# Designing a minibinder against a Rap1a immunity protein

The binding site on the Rap1a immunity protein domain-containing protein from Bosea sp. BK604 poses a problem of mixed chemistry. Acidic and basic side chains lie close together on its helices, while its loops expose backbone groups beside nonpolar rings. Here a 70-residue helical minibinder has to accommodate both surfaces. All structures and binding outcomes below are computed predictions, not experimental measurements.

Target sequence: MRRWLALAGFVAVMVTATSARAEMAAKLWLERYDAAGDGKPVYEIQIRSIENGISWVQASLKTEKTICPPGNLVLQDKQIVSILREASRRNPDIADAPLGAALFYSLRGVFPCDKR

Starting binder: QDEEEQERAEELARNDPAGREQAAEDLATAEGTLAQVESTPPASEEERRVQERSAAAMRRMIERNRRILQ

Backbone model:
């Protein structure tokens, strides 16, 4: 009886942990986006929201920020996707990273700050 | 090595109709982004350097996508 309870508890934890780590890699996200047809706006809202979050965190870092786009640039959804796709094409580590990290590294690669 | 990986990825995309379609979209998007960056005179020397660096990055993206489409 105790062995069955332990096995059931172990399985439940494994399933829960697996579910909690279901963030898509950038490569998979791009594949789904490219295949989404009329569903593309849902993906575009998601990646814009992630970009907005990155921008707010960067603004809070002041002199420690690492992403420095021009002040007159307002990134559109398709610009964000293109930056991610191009970075993922060139760097397998970005392609395999979770979407948020992949986008962060992609933006840093295109818009680095001056070294000071 | 990174150049070899980039060249291989470009060749794979060139030989895939979906890859060429994606490159055409990315090319147009990069051209629009470049135009936006260059559309406003910089307010300071620091902003000028940021704009020039960003424009150079967009030109590299344009060139990479053009290579896919050739």
């Amino acid at each position: 009886m105790r062995r069955w309870l332990a096995l059931a508890g172990f399985v439940a934890v494994m399933v829960t942990a697996t579910s909690a780590r279901a963030e898509m890699a950038a490569k998979l996200w791009l594949e789904r986006y490219d295949a989404a047809g009329d569903g593309k706006p849902v993906y575009e809202i998601q990646i814009r929201s992630i970009e907005n979050g990155i921008s707010w965190v960067q603004a809070s870092l002041k002199t420690e920020k690492t992403i420095c786009p021009p002040g007159n640039l307002v990134l559109q959804d398709k610009q964000i996707v293109s930056i991610l796709r191009e970075a993922s094409r060139r760097n397998p580590d970005i392609a395999d990273a979770p979407l948020g990290a992949a986008l962060f590294y992609s933006l840093r690669g295109v818009f680095p700050c001056d070294k000071r | 090595q990174d150049e070899e990986e980039q060249e291989r990825a470009e060749e794979l995309a060139r030989n895939d109709p979906a890859g060429r379609e994606q490159a055409a979209e990315d090319l147009a998007t990069a051209e629009g982004t470049l135009a936006q960056v260059e559309s406003t005179p910089p307010a300071s020397e620091e902003e000028r350097r940021v704009q020039e660096r960003s424009a150079a990055a967009m030109r590299r993206m344009i060139e990479r996508n053009r290579r896919i489409l050739q």

Each candidate carries mutations in the working design, the best binder so far.

## 1. Q6R, Q51K and R64E

Binder Q6, in helix 1, rests against target R90. In helix 3, Q51 grazes target P70 and N72, while R64 pairs with target E86 beside R90. The candidate comes out ahead in the prediction and becomes the working design. R6 stays against target R90, K51 contacts target P70 and hydrogen-bonds to N72, and E64 forms a salt bridge with target R89, although near E86. No single mutation can be credited.

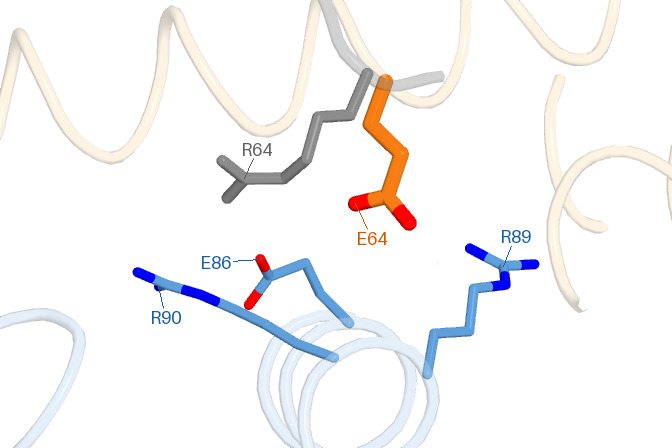
R64E with target E86, R89 and R90, showing the old side chain in gray, the new in orange and target residues in blue. Throughout, dashed lines are the polar contacts of just the one model drawn; the discussion ignores those that don't recur across predictions.

## 2. R6E

Binder R6 lies against the similarly charged target R90. Reversing its charge is predicted to improve binding, and the mutation is kept. E6 forms a salt bridge with that arginine, probably turning repulsion into attraction.

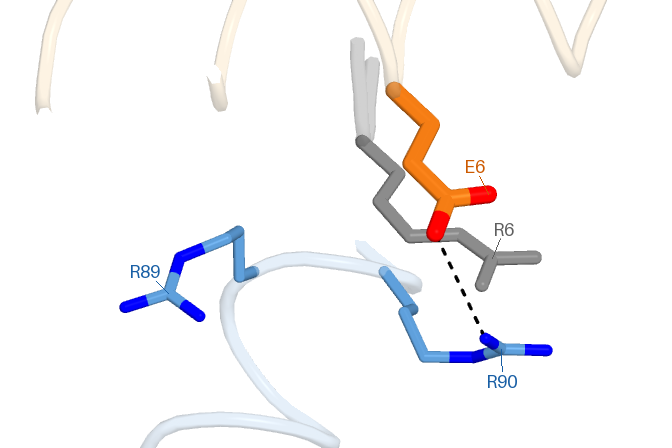
R6E with target R89 and R90.

## 3. A9K

A9, in binder helix 1, sits against target R89. Lysine here comes out behind in the prediction and is dropped. K9 scarcely reaches the arginine, plausibly because their positive charges repel.

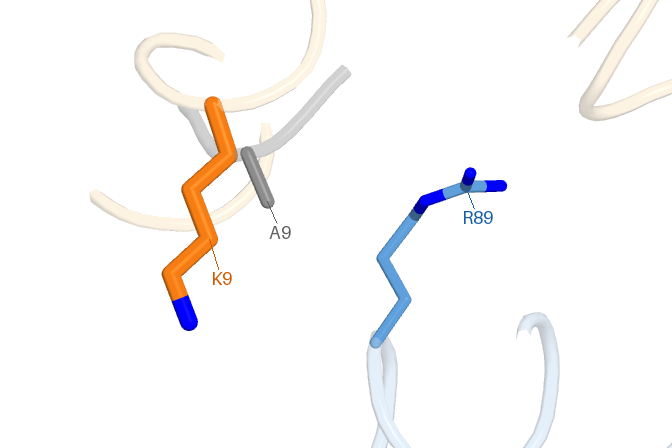
A9K beside target R89.

## 4. T29S, V50S and R53K

T29, in binder helix 2, touches target Q79. In helix 3, V50 contacts target P69 and P70, while R53 engages the target's P112 backbone and D114. The modelled interface improves, and all three mutations are retained. S29 still touches target Q79, S50 hydrogen-bonds to the backbone of target D114, and K53 keeps the salt bridge while lying against target P112. Satisfying exposed backbone may help, though the contributions are not separated.

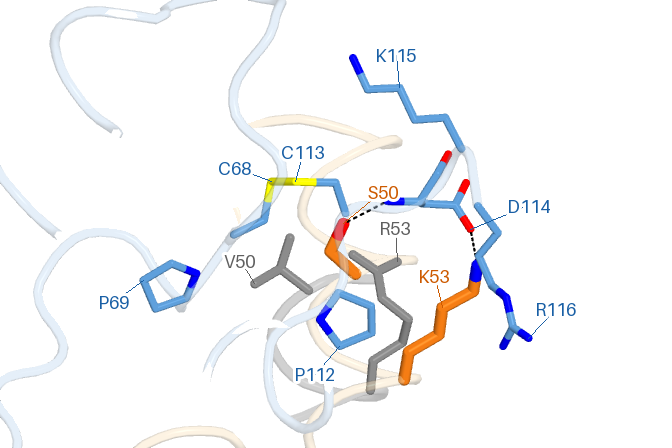
R53K and V50S with target P69, P112, D114 and their neighbours.

## 5. S50Y and M61Y

Binder S50 bonds to the target's D114 backbone, and M61, also in helix 3, nestles against target I83 and E86. The pair is predicted to be severely damaging and is discarded. No reliable binding arrangement emerges. Either ring might crowd the interface.

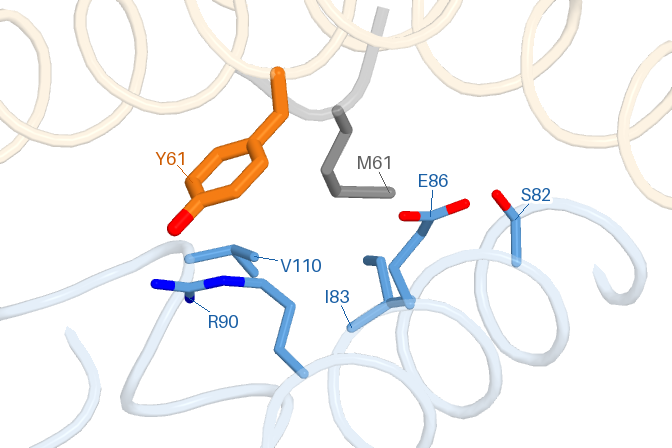
M61Y laid onto the earlier design's pose, with target S82, I83, E86 and V110.

## 6. S54W

S54, in binder helix 3, hydrogen-bonds to the target's V110 backbone and touches F111. With tryptophan, the modelled interface deteriorates sharply, so serine stays. The binder cannot be placed with confidence, perhaps because a bulky ring displaces a hydroxyl from a tight space.

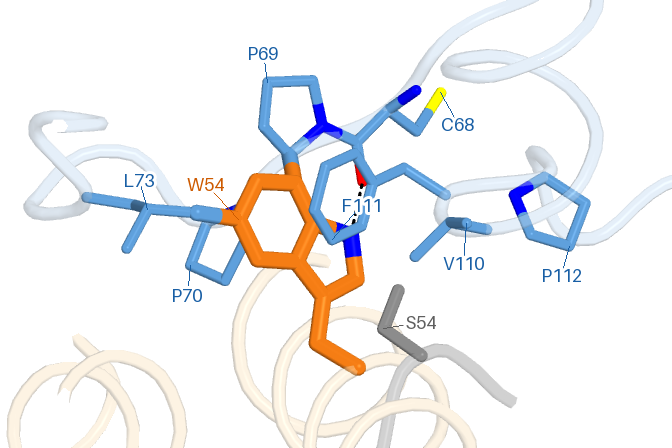
S54W with target P70, L73, V110 and F111.

## 7. D26Q, S50A and S54I

D26, in binder helix 2, touches target S82 and pairs with R85, while both serines bond to target backbone. This candidate falls far behind in the prediction and is rejected. Its placement is uncertain. Losing the charge or either hydroxyl could be responsible.

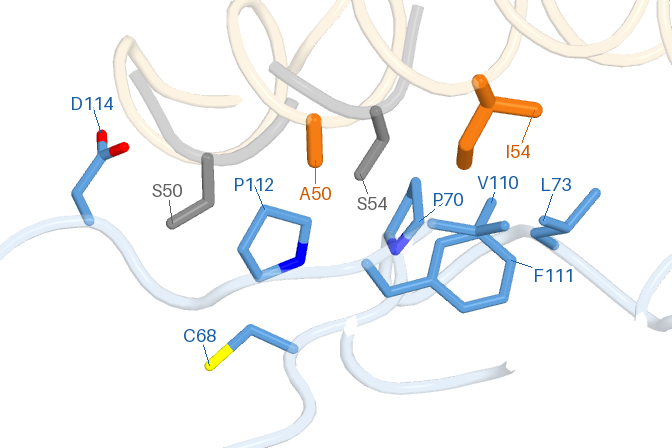
S54I and S50A with target V110, F111, P112 and D114.

## 8. Q22R

Q22, in binder helix 2, hydrogen-bonds to target D34 and touches R85. Arginine is predicted to be tolerated without benefit, and is not adopted. R22 forms a salt bridge with target D34 but lies near the positive R85, so the effects may cancel.

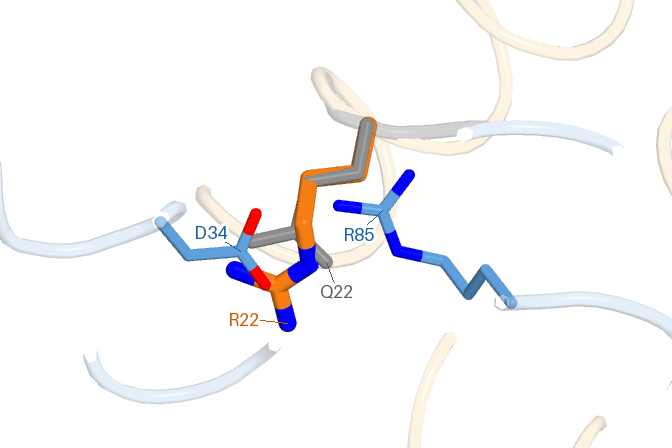
Q22R with target D34 and R85.

## 9. E6V, R49Y and S54L

Binder E6 pairs with target R90, R49 in helix 3 pairs with target D114, and S54 bonds to the target's V110 backbone. Together these mutations are predicted to impair binding greatly, and none is kept. No dependable complex is obtained. Removing charges may matter, as may enlarging position 54 again.

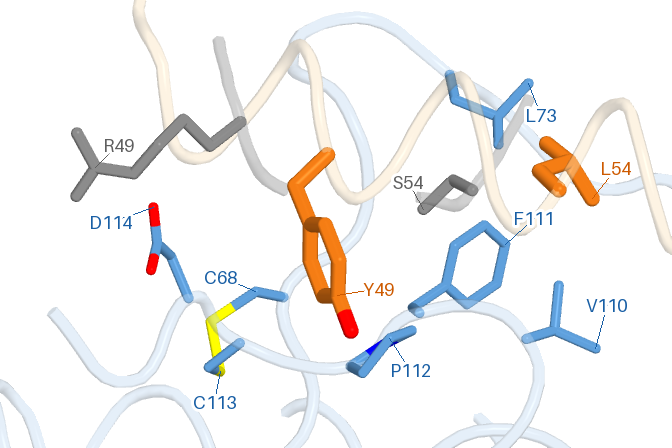
S54L and R49Y with target V110, F111 and D114.

## 10. E64H

Binder E64 now pairs with target R90 but remains near the acidic E86. Histidine is predicted to be advantageous and enters the working design. H64 lies against target R89 and hydrogen-bonds to it. A largely neutral, polar residue may suit this mixed patch, where either charge meets a repelling neighbour.

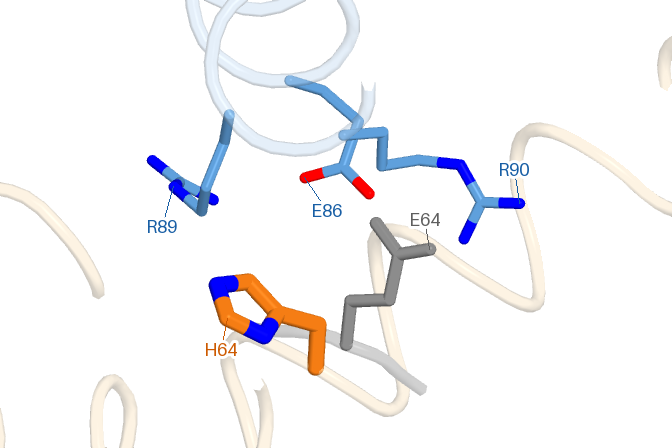
E64H with target E86, R89 and R90.

## 11. R49K and S50N

Binder R49 pairs with target D114, and S50 now bonds to the backbone of target P112 and D114. Predicted binding hardly changes, and the working design stands. K49 touches target D114 without a salt bridge, while N50 keeps the bond to that residue and meets target C113, possibly offsetting the losses.

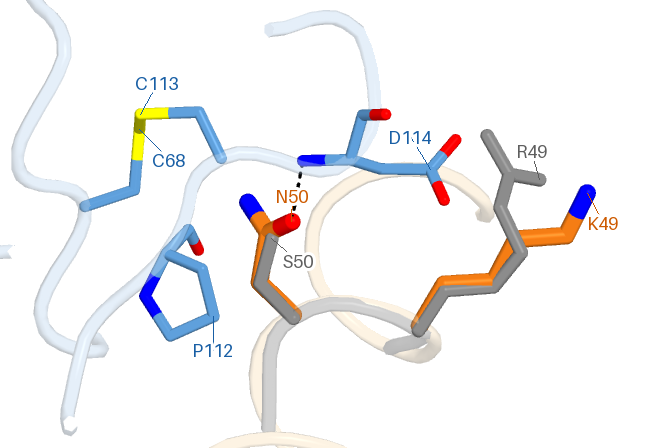
S50N and R49K with target P112, C113 and D114.

## 12. E25D, S29I and E46D

In binder helix 2, E25 pairs with target K78, while S29 bonds to that lysine's backbone and touches target Q79. E46, in helix 3, only brushes target D114. The prediction puts this candidate far behind, and it is set aside. Its binding geometry is unresolved, but a shortened acid at 25 or crowding at 29 could contribute.

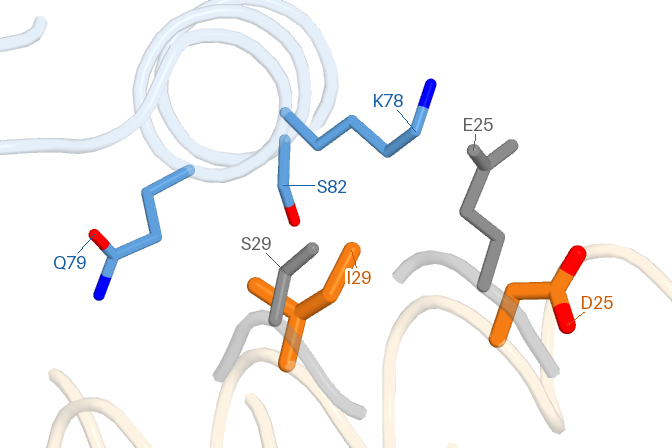
S29I and E25D with target K78, Q79 and S82.

## 13. E47Y

E47, in binder helix 3, hydrogen-bonds to the backbone of target G71. Tyrosine is predicted to impair binding and is not retained. Y47 merely grazes target K65, and binder E25 loses its salt bridge with target K78. The lost polar contacts may explain the decline.

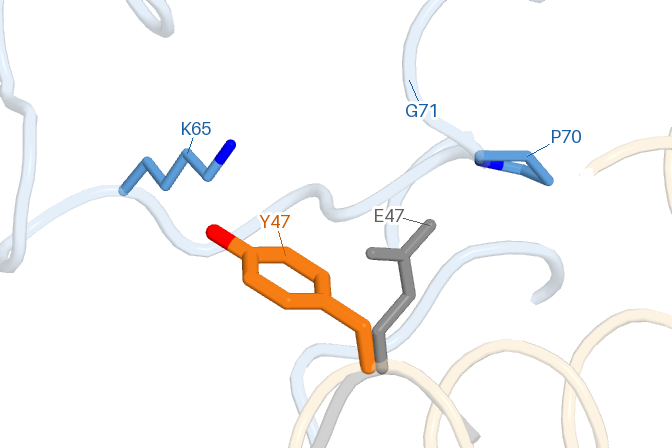
E47Y with target K65, P70 and G71.

## 14. H64Y

Binder H64 touches and hydrogen-bonds to target R89. The candidate comes out about level in the prediction, so histidine remains. Y64 preserves the packing without the bond, suggesting that an uncharged ring is sufficient here.

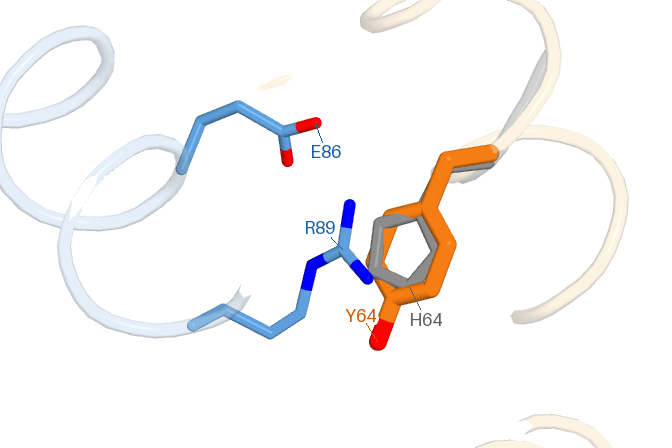
H64Y with target E86 and R89.

## 15. S50R

Binder S50 bonds to the backbone of target P112 and D114. Arginine leaves modelled binding essentially unchanged and is not carried forward. R50 trades those bonds for contact with target C68, so this position can apparently accommodate a long, flexible side chain.

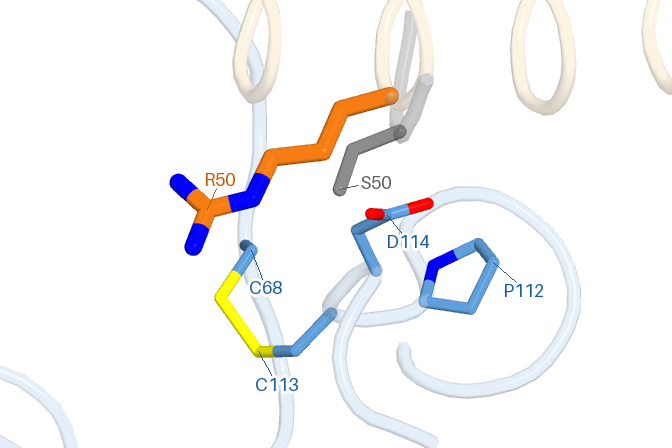
S50R with target C68, P112 and D114.

## 16. Q22K and D26F

Binder Q22 hydrogen-bonds to target D34 and R85, and binder D26 pairs with that same arginine. The modelled interface deteriorates greatly, and both mutations are dropped. K22 sits against target R85 without engaging D34, while F26 touches target S82 and E86. Adding a positive charge near the arginine while removing its acidic partner is a likely cause.

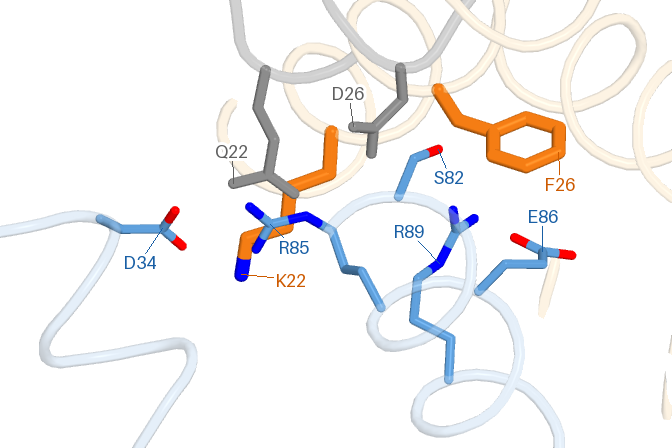
Q22K and D26F with target D34, S82, R85 and E86.

## 17. A9E and Q22R

Binder A9 now has no persistent target contact, while Q22 bonds to target D34 and R85. The combination is predicted to improve binding and is kept. E9 forms a salt bridge with target R89, and R22 with target D34. Since Q22R alone is neutral in an earlier background and A9K is unfavourable, the acid plausibly helps, although it is never tested alone.

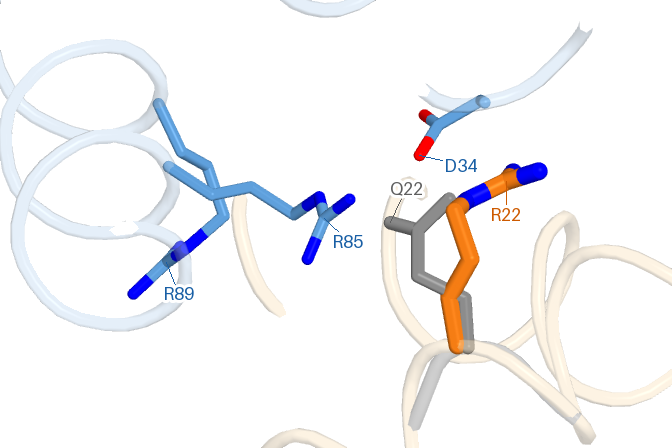
Q22R with target D34, R85 and R89.

## What the target asks of a binder

Candidate 17 is the best design overall, far ahead of the start in the prediction and with a confidently modelled interface. It carries Q6E, A9E, Q22R, T29S, V50S, Q51K, R53K and R64H.

Final binder: QDEEEEEREEELARNDPAGRERAAEDLASAEGTLAQVESTPPASEEERRSKEKSAAAMRRMIEHNRRILQ

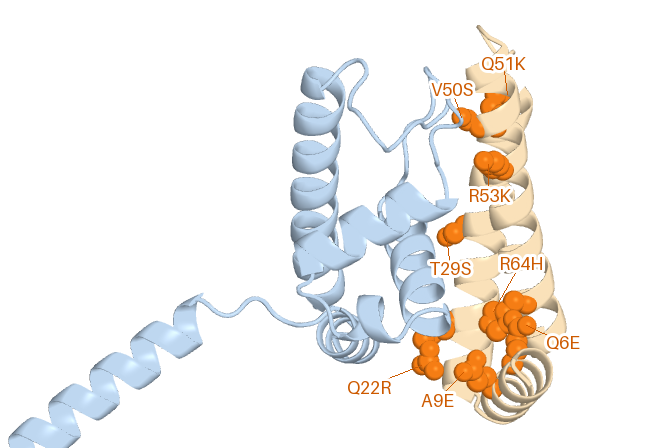
The final complex, with the target in pale blue, the binder in pale orange and mutated side chains as orange spheres.

Along the target's helices, the predictions favour acids at binder positions 6 and 9, near target R89 and R90; both pair with R89 in the final model. Binder E25 and D26 complement target K78 and R85, and binder R22 reaches target D34. At position 64, amid opposing charges, histidine or tyrosine is preferred to glutamate.

Where target backbone is exposed, the favoured designs keep glutamate at 47 and small serines at 29 and 54. Position 50 is more permissive, accepting serine, arginine or, alongside K49, asparagine. Basic residues at 49 and 53 meet target D114.

The predictions argue against positive charge at 6 and 9, tyrosine at 47 and bulky hydrophobic residues at 54. Replacing D26 or enlarging positions 29 and 61 also looks risky, although that evidence comes only from combined mutations.